Scientist: The target is the Drosophila melanogaster protein Bride of doubletime: MDWYVGTEWEDKNRGLAKKVIGLQFTEMDKPTIISTVEFSVNKKATNLGGRPSKYLVSDESATYPQKHSLEMGTSLTAVDCYLELLLQQFVPGETAACSITTKTGERIEFELKLEKIVKNTQVEKLSAAEIYEVALRLKESGVATFKTFPKFAFDYFVRAAKLLITYKPFDKLTKKTNGINGQAVEELFIQIQTNLAACLLQEKRYEHVIYHTQFVETEESPSEKSIYRRALAYYHLKEFAKAQATIERMPNYEEKREFSKLRDNIAVSWKDSKAHYKEVVQRMFS

The starting design is a minibinder of 91 residues: GLFEQIDEILEESKDIDELVDRLVDFIEANRGVEKELLERLIRESAFTVGSYLELQGMRKSDGDEDAQELAKKDPQKYVDEFERRVKKVLS

A model of the two together, with the target as the first chain:
């Protein structure tokens, strides 16, 4: 695939685009989700508005280029998360005109140069302990962005889960051999899955919640949050028997307001579904 | 790297069926790597299949009808199909 001045790249779903405006042919490797890079902002950003960024400025009096360092997976604002993704489409020595198109159609424009990739370790060369540390960092970024930018939080949690899943089953991992024991990895993975379920519930993606909370069926003592989220998803899917069985995994669930409310909702809706079925059958044979 | 190629396939695929096809082909093309590495690639690919519908839905504009259609699809069905096809091509 040829990479030349004028080459365009686009991600319509995220509203991202770049066009190559300068190249220095040295390396063709792009940054990865675990890279650390040095890059320059070559001129003021247009239409940035009041949006926070560690890197982009709209001040015409600023001196350019402005050099920065970025460790992938640490961005906590929308603009910076998108900038991070754009940089992953650069090669070292590339200068490109970049844009982010917002949901309202505003187009934020800026110019970046990828100066170098300081740290570009391939994922397959990381130990289980190193994978754990990267996944933990990504989960922490997801938690930090969940309230303000839940779609970015979701992406962070998926990236973290993808790294950890490669080591399933986790019980083979020992601190002596792998630098991390399997229980610690499994606990982090379950936390990430529970957080994914929260994001998916907000988006009303109930079957996907079930997919990410399967561990509730096999875990000896699953968390209250994981049980509740799985049960709530079953309730919305009208799987009332499964919803009830799931809340019963929580000891003393009747003493917990949210669980007792869900139990009551299940009971009412389950009763109504039985009455409706009985009515339909009677009509078919009348 | 090889895990980066899985991410590239994810970002380039237009729908879940293309994603599954391309990931199965990717696993078959790499069947000669070390066994433990191959198993890791399969597990990440399976998770990528399982999360694809969610990722695509999250990236679309609010109220997009495509996001609603993606929400109706069962991720486990596609993961099971991926794993079945991988077992076949590696047998």
């Amino acid at each position: 695939m040829d990479w030349y001045v004028g080459t365009e790249w686009e991600d319509k779903n995220r509203g991202l685009a770049k066009k190559v405006i300068g190249l220095q042919f040295t390396e063709m490797d792009k940054p990865t989700i675990i890279s650390t890079v040095e890059f320059s902002v070559n001129k003021k950003a247009t239409n940035l508005g009041g949006r926070p960024s560690k890197y982009l400025v709209s001040d015409e009096s600023a001196t350019y280029p402005q050099k920065h360092s970025l460790e992938m997976g640490t961005s906590l604002t929308a603009v910076d998360c998108y900038l991070e993704l754009l940089l992953q489409q650069f090669v070292p020595g590339e200068t490109a005109a970049c844009s982010i198109t917002t949901k309202t159609g505003e187009r934020i424009e800026f110019e970046l140069k990828l100066e170098k990739i300081v740290k570009n370790t391939q994922v397959e060369k990381l130990s289980a302990a190193e994978i754990y540390e990267v996944a933990l960092r990504l989960k922490e970024s997801g938690v930090a962005t969940f309230k303000t930018f839940p779609k970015f939080a979701f992406d962070y949690f998926v990236r973290a889960a993808k790294l950890l899943i490669t080591y399933k089953p986790f019980d083979k991992l020992t601190k002596k051999t792998n630098g991390i024991n399997g229980q610690a990895v499994e606990e982090l993975f379950i936390q990430i899955q529970t957080n994914l379920a929260a994001c998916l519930l907000q988006e009303k993606r109930y079957e996907h919640v079930i997919y990410h909370t399967q561990f509730v069926e096999t875990e000896e003592s699953p968390s209250e949050k994981s049980i509740y989220r799985r049960a709530l998803a079953y309730y919305h899917l009208k799987e009332f028997a499964k919803a009830q069985a799931t809340i019963e995994r929580m000891p003393n669930y009747e003493e917990k307001r949210e669980f007792s409310k869900l139990r009551d909702n299940i009971a009412v809706s389950w009763k109504d579904s039985k009455a409706h079925y009985k009515e339909v059958v009677q009509r078919m044979f009348s | 790297g090889l895990f980066e190629q899985i991410d590239e396939i994810l970002e380039e695929s237009k729908d879940i069926d293309e994603l599954v096809d391309r990931l199965v082909d990717f696993i078959e093309a790499n069947r000669g790597v070390e066994k433990e590495l191959l198993e890791r690639l399969i597990r990440e690919s399976a998770f990528t299949v399982g999360s694809y519908l969610e990722l695509q839905g999250m990236r679309k504009s609010d109220g997009d009808e495509d996001a609603q259609e993606l929400a109706k699809k069962d991720p486990q069905k596609y993961v099971d199909e991926f794993e079945r096809r991988v077992k076949k091509v590696l047998s």

Where does it sit?

Colleague: On a mostly helical surface. The binder's third helix runs from target Thr166 and Lys162 to a hydrophobic patch around Phe154 and Leu200. Its first helix reaches target Val123 and Glu124, while its fifth meets target His208 and Tyr211. All structures and outcomes here are computed, not measured. Each trial edits the parent, meaning the best binder so far.

Scientist: What happens with Glu54Asn?

Colleague: Predicted binding is about the same. In the third helix, Glu54 lies against target Phe154 and Leu200 and hydrogen bonds to His208 and His212. The shorter asparagine gives up His212 but keeps the rest, suggesting that a negative charge is dispensable here. The parent stays.

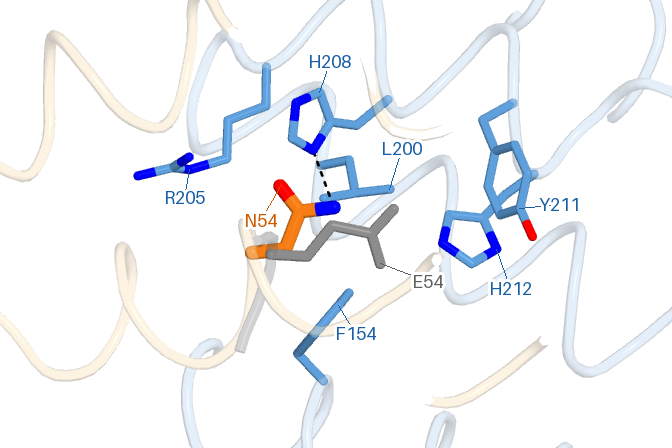
Glu54Asn, with the old side chain gray, the new one orange, and target residues including Phe154, His208 and His212 blue. These views use one predicted model apiece and draw its polar contacts as dashes; a bond that most other predictions lack is treated as absent in the text.

Scientist: And Arg59Asp together with Ala71Gln?

Colleague: The modelled interaction gets weaker, so neither is kept. Binder Arg59 rests against target Arg14 despite their like charges, whereas aspartate hardly reaches it. In the fourth helix, Gln71 gains contact with target Arg205 and a hydrogen bond to the Glu203 backbone, but binder Arg43 and Met58 lose some packing. Lost contact may outweigh the better charge match, though neither edit can be blamed alone.

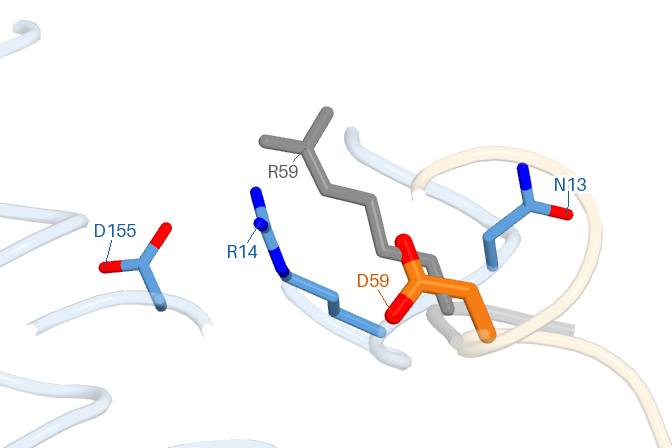
Arg59Asp beside target Asn13, Arg14 and Asp155.

Scientist: How does Arg43Tyr with Pro75Ala fare?

Colleague: The calculation disfavors the pair, and the parent stands. From the third helix, Arg43 hydrogen bonds to the target backbone at Ile165, Thr166 and Lys168. Tyrosine lies along that stretch, out to Pro169, without those bonds. In the fifth helix, alanine keeps proline's contact with target Tyr211 but loses His208. Either loss could matter.

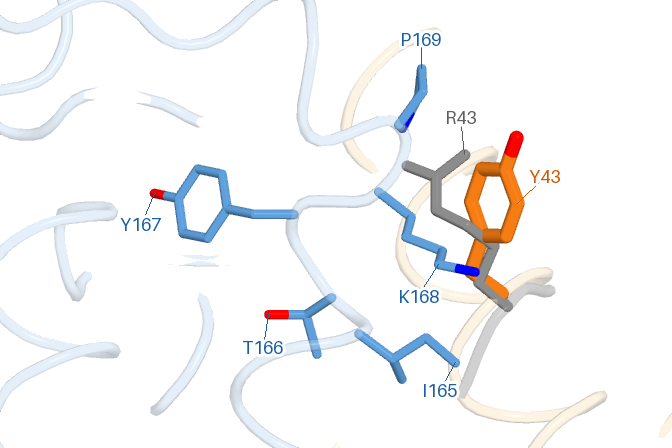
Arg43Tyr with the target segment from Ile165 to Pro169.

Scientist: What about Lys73Met?

Colleague: Predicted binding is improved, and this becomes the parent. Both versions of this loop residue hydrogen bond to target His208 through their backbone, so the contacts don't explain the gain. Removing a positive charge is one possible cause.

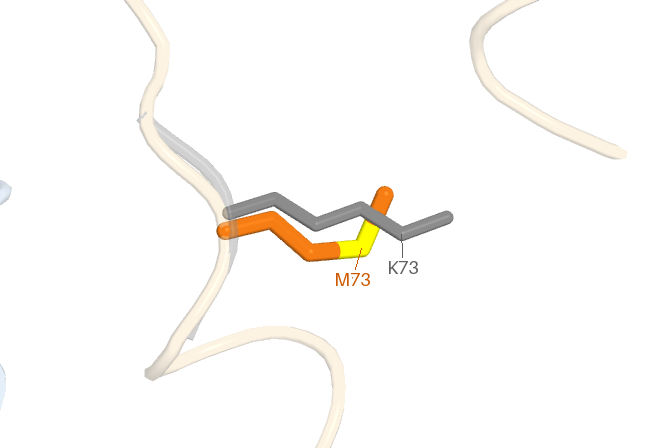
Lys73Met, with no target residue near enough to draw.

Scientist: What does Glu8Asp do?

Colleague: It makes little difference to the calculation and isn't adopted. Neither acidic side chain holds a steady contact with the target from this spot in the first helix.

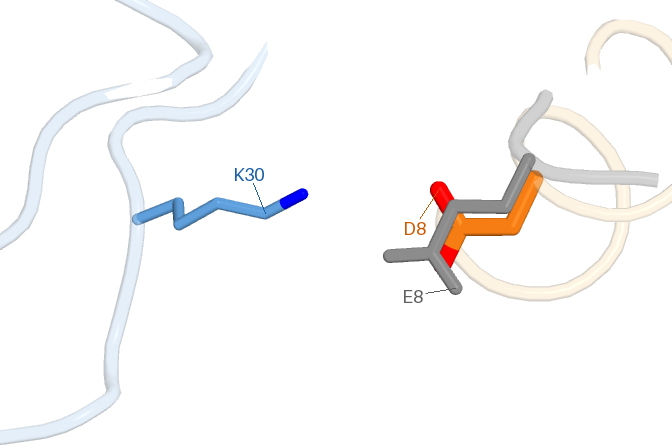
Glu8Asp shown with target Lys30.

Scientist: Suppose Arg43Lys comes with Met73Ala?

Colleague: The modelled interaction holds level, so the parent keeps Arg43 and Met73. Lysine preserves the hydrogen bond to the target's Lys168 backbone, though it loses the one to Thr166 and the contact with Ile165. Ala73 still bonds through its backbone to target His208. That fits the idea that losing Lys73 matters more than gaining methionine, although paired edits can mask each other.

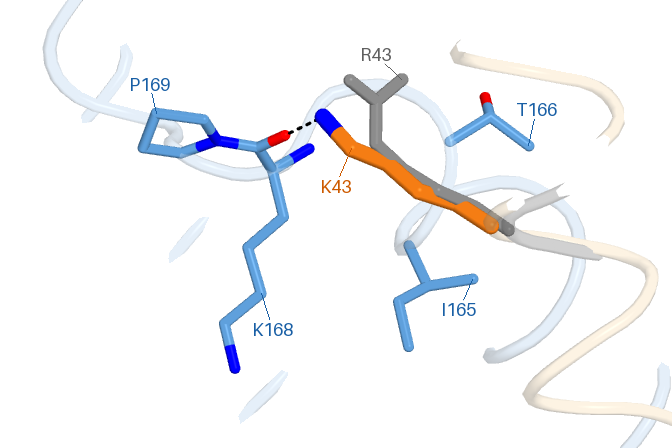
Arg43Lys near target Ile165, Thr166, Lys168 and Pro169.

Scientist: And Ala71Gly?

Colleague: Predicted binding is essentially unchanged. In this parent, Ala71 leans on target Arg205, which glycine only grazes. That small methyl contact seems to contribute little. Alanine stays.

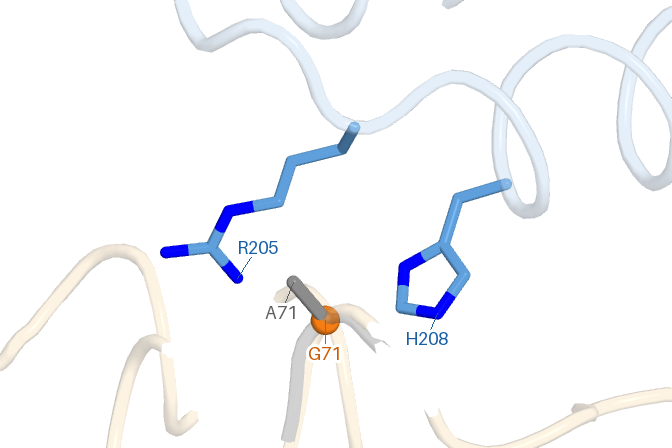
Ala71Gly beside target Arg205 and His208.

Scientist: What comes of Leu53Val plus Glu54Ile?

Colleague: Predicted binding is reduced, and both are dropped. Val53, in the third helix, meets target Arg205 and His208, where leucine only skims His208. Ile54 retains contact with target Phe154, Leu200 and His212, but loses His208 and cannot make glutamate's hydrogen bond to His212. Since asparagine is tolerated, position 54 may need a polar group for the histidines, but this trial doesn't separate the edits.

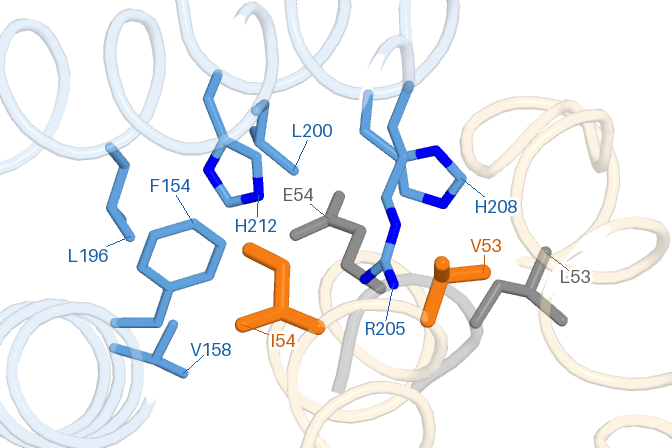
Leu53Val and Glu54Ile among target Phe154, Leu200, Arg205, His208 and His212.

Scientist: How about Glu44Tyr?

Colleague: The modelled interaction gets stronger, and Tyr44 is carried forward. In the parent's third helix, glutamate rests against target Lys162 without forming a salt bridge. Tyrosine keeps that contact and extends to target Leu163 and Thr166, so its broad ring probably covers the nonpolar parts of this surface better. Elsewhere, binder Phe3 loses contact with target Thr166, and binder Ala71 gains a backbone hydrogen bond to target His208.

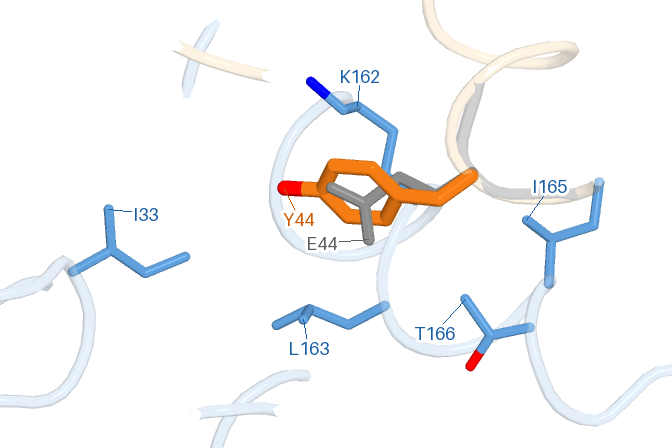
Glu44Tyr with target residues including Lys162, Leu163 and Thr166.

Scientist: Does Lys60Met change anything?

Colleague: The calculation has no real preference, so lysine remains. In this parent the loop residue only brushes target Lys151, and methionine does likewise.

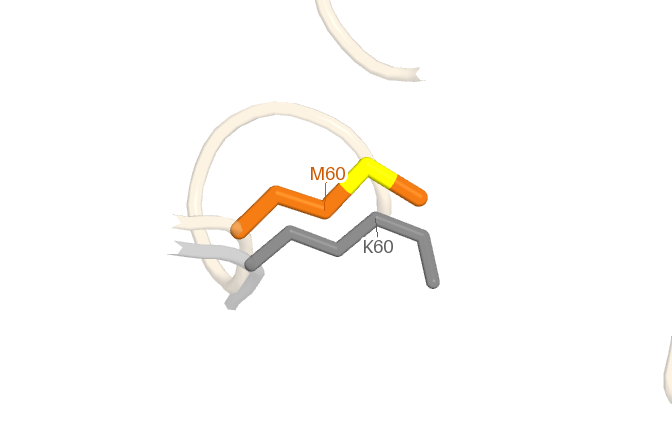
Lys60Met, with no target residue within drawing distance.

Scientist: And Lys60Arg?

Colleague: Predicted binding again stays put, as does the parent. Arginine makes only glancing contact with target Asn13 and Lys151. With lysine, methionine and arginine performing alike, charge at this position appears unimportant.

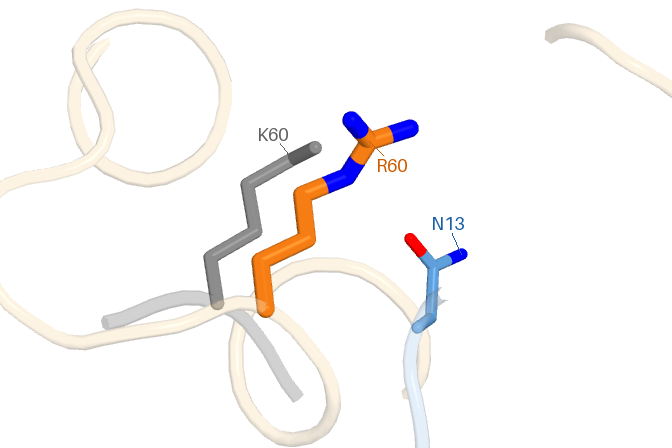
Arginine and lysine of the Lys60Arg edit, shown with target Asn13.

Scientist: What is the result of Arg40Asn?

Colleague: It is disfavored by the calculation and discarded. Arg40, in the third helix, hydrogen bonds to target Thr166 and lies against both Thr166 and Tyr167. Asparagine bonds to the target backbone at Thr166 and Lys168 but loses that packing, and binder Arg43 also lets go of Thr166. New contacts from binder Phe3 and Glu4 don't compensate. Arginine's length probably supplies coverage that a short polar group cannot.

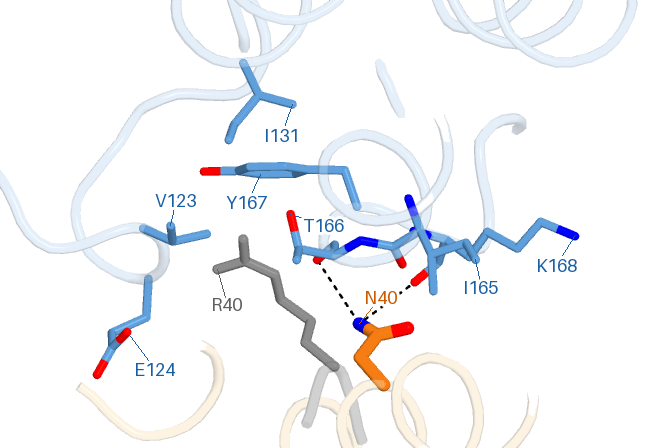
Arg40Asn with target residues including Thr166, Tyr167 and Lys168.

Scientist: What about Thr48Ile with Glu54Gln?

Colleague: The calculation favors this pair, which becomes the new parent. In the third helix, Ile48 trades threonine's hydrogen bond to target Lys162 for packing against it. Gln54 keeps glutamate's contacts, including the hydrogen bond to target His212, without the charge. Binder Phe47 gains target Val158 while losing His212, and binder Met58 gains target Leu200. A neutral amide may suit the hydrophobic patch, and isoleucine may suit the lysine's hydrocarbon stem, but the credit belongs to the pair.

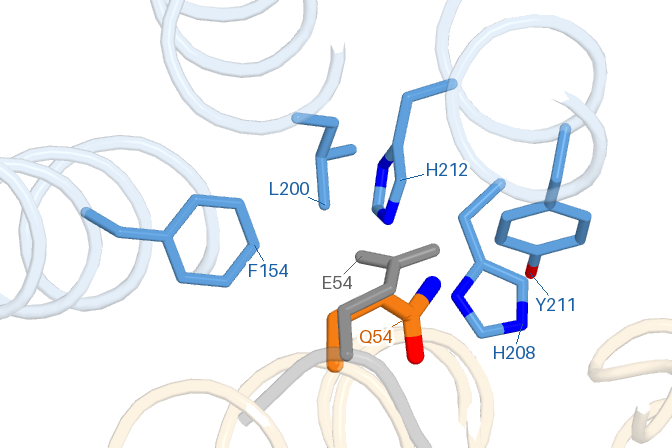
Glu54Gln among target Phe154, Leu200, His208, Tyr211 and His212.

Scientist: How does Leu70Phe do?

Colleague: The modelled interaction is about as strong as before. Leu70, in the fourth helix, scarcely reaches target His208. Phe70 bonds to it through the backbone rather than using its ring, while binder Gln54 loses packing against target His212. Those changes may offset each other, and leucine is retained.

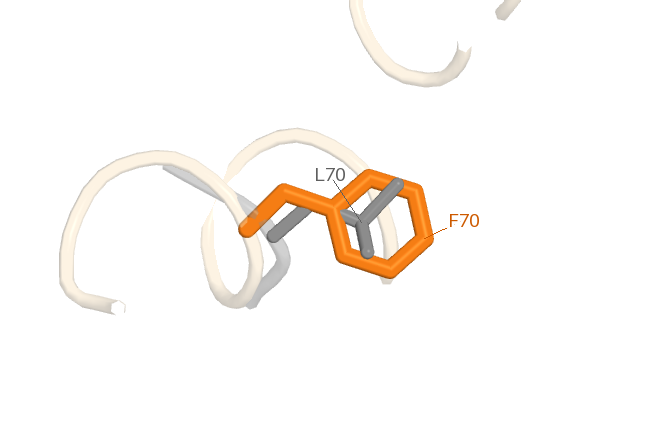
Leu70Phe, with no target residue close enough to appear.

Scientist: And Phe47Tyr?

Colleague: It comes out even in the calculation, so Phe47 stays. This third-helix ring sits against target Val158, Ala161, Lys162 and Ile165. Tyrosine loses Val158 but reaches target Phe189 and hydrogen bonds to Gln193. The cost of taking its hydroxyl out of water may cancel the benefit of that bond.

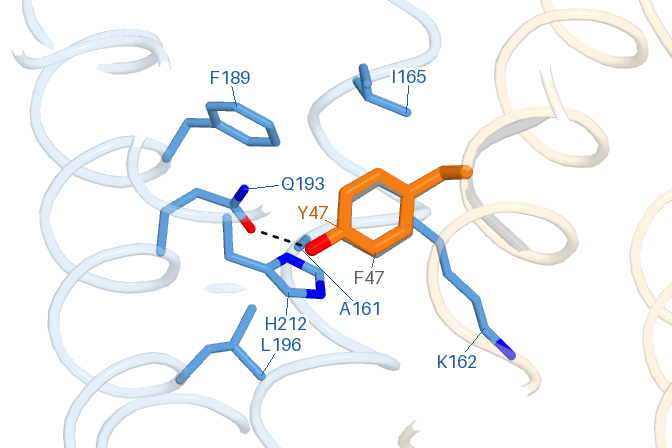
Phe47Tyr with target residues including Ala161, Ile165, Phe189 and Gln193.

Scientist: What follows from Leu2Phe?

Colleague: No appreciable change in predicted binding, and no new parent. Both residues hydrogen bond from the first helix's backbone to target Glu124, an interaction that a larger side chain would have little reason to improve.

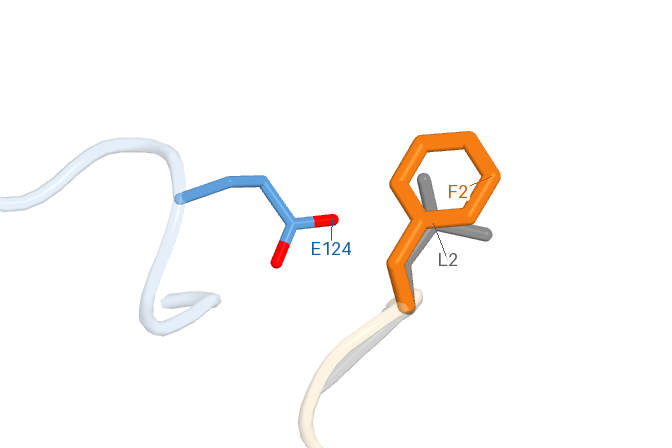
Leu2Phe beside target Glu124.

Scientist: What does Glu4His give?

Colleague: The modelled interaction is much the same, so Glu4 remains. Either side chain rests on target Thr32 from the first helix. Binder Gly1 gains a backbone hydrogen bond to target Gln122, and binder Glu8 a salt bridge to target Lys30, but these peripheral contacts apparently add little.

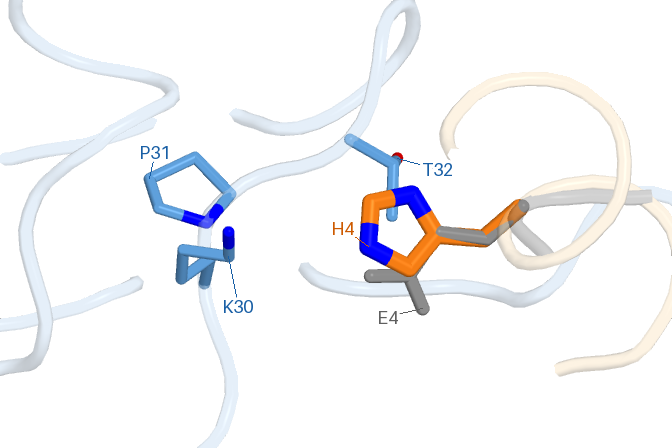
Glu4His near target Lys30, Pro31 and Thr32.

Scientist: Which design is best overall?

Colleague: The one carrying Glu44Tyr, Thr48Ile, Glu54Gln and Lys73Met. Its predicted binding is far better than the starting design's, and its interface is modelled with confidence. Its sequence is: GLFEQIDEILEESKDIDELVDRLVDFIEANRGVEKELLERLIRYSAFIVGSYLQLQGMRKSDGDEDAQELAKMDPQKYVDEFERRVKKVLS

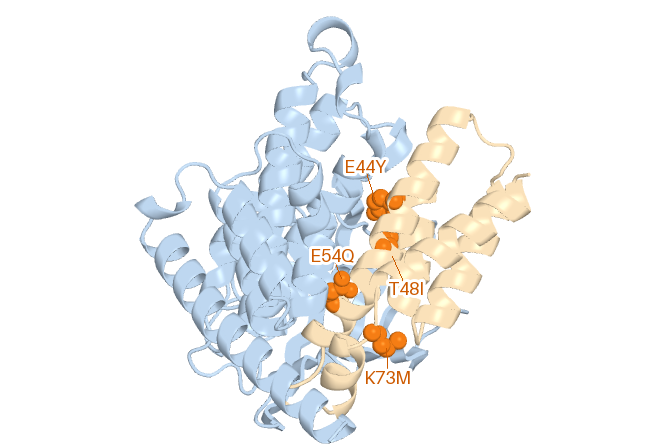
The final complex, with the target pale blue, the binder pale orange, and side chains that differ from the start as orange spheres.

Scientist: So what does this target want from a binder?

Colleague: The predictions favor a third helix with a broad nonpolar face. Tyrosine at binder position 44 covers target Lys162, Leu163 and Thr166, beside an aromatic ring at 47. Isoleucine at 48 is favored together with glutamine at 54, where a polar tip can bond to a target histidine without needing a charge. Binder Leu55 and Met58 cover the target's Phe154 patch, though no trial tests them.

Near target Thr166, the predictions favor long hydrogen bond donors: arginine at binder position 40, and arginine or perhaps lysine at 43. In the binder's loop, methionine is favored over lysine at 73, and alanine may serve too. Salt bridges from binder Asp7 to target Lys162 and from binder Asp62 to target Lys151 appear in both the starting and final models, also untested.

The calculation argues against asparagine at 40, and against the pairs Arg43Tyr with Pro75Ala, Leu53Val with Glu54Ile, and Arg59Asp with Ala71Gln. The edits tried at binder positions 2, 4, 8, 60 and 70 make little predicted difference, so the better prospect appears to be extending the packing along the third helix while preserving its hydrogen bonds to the target's backbone and histidines.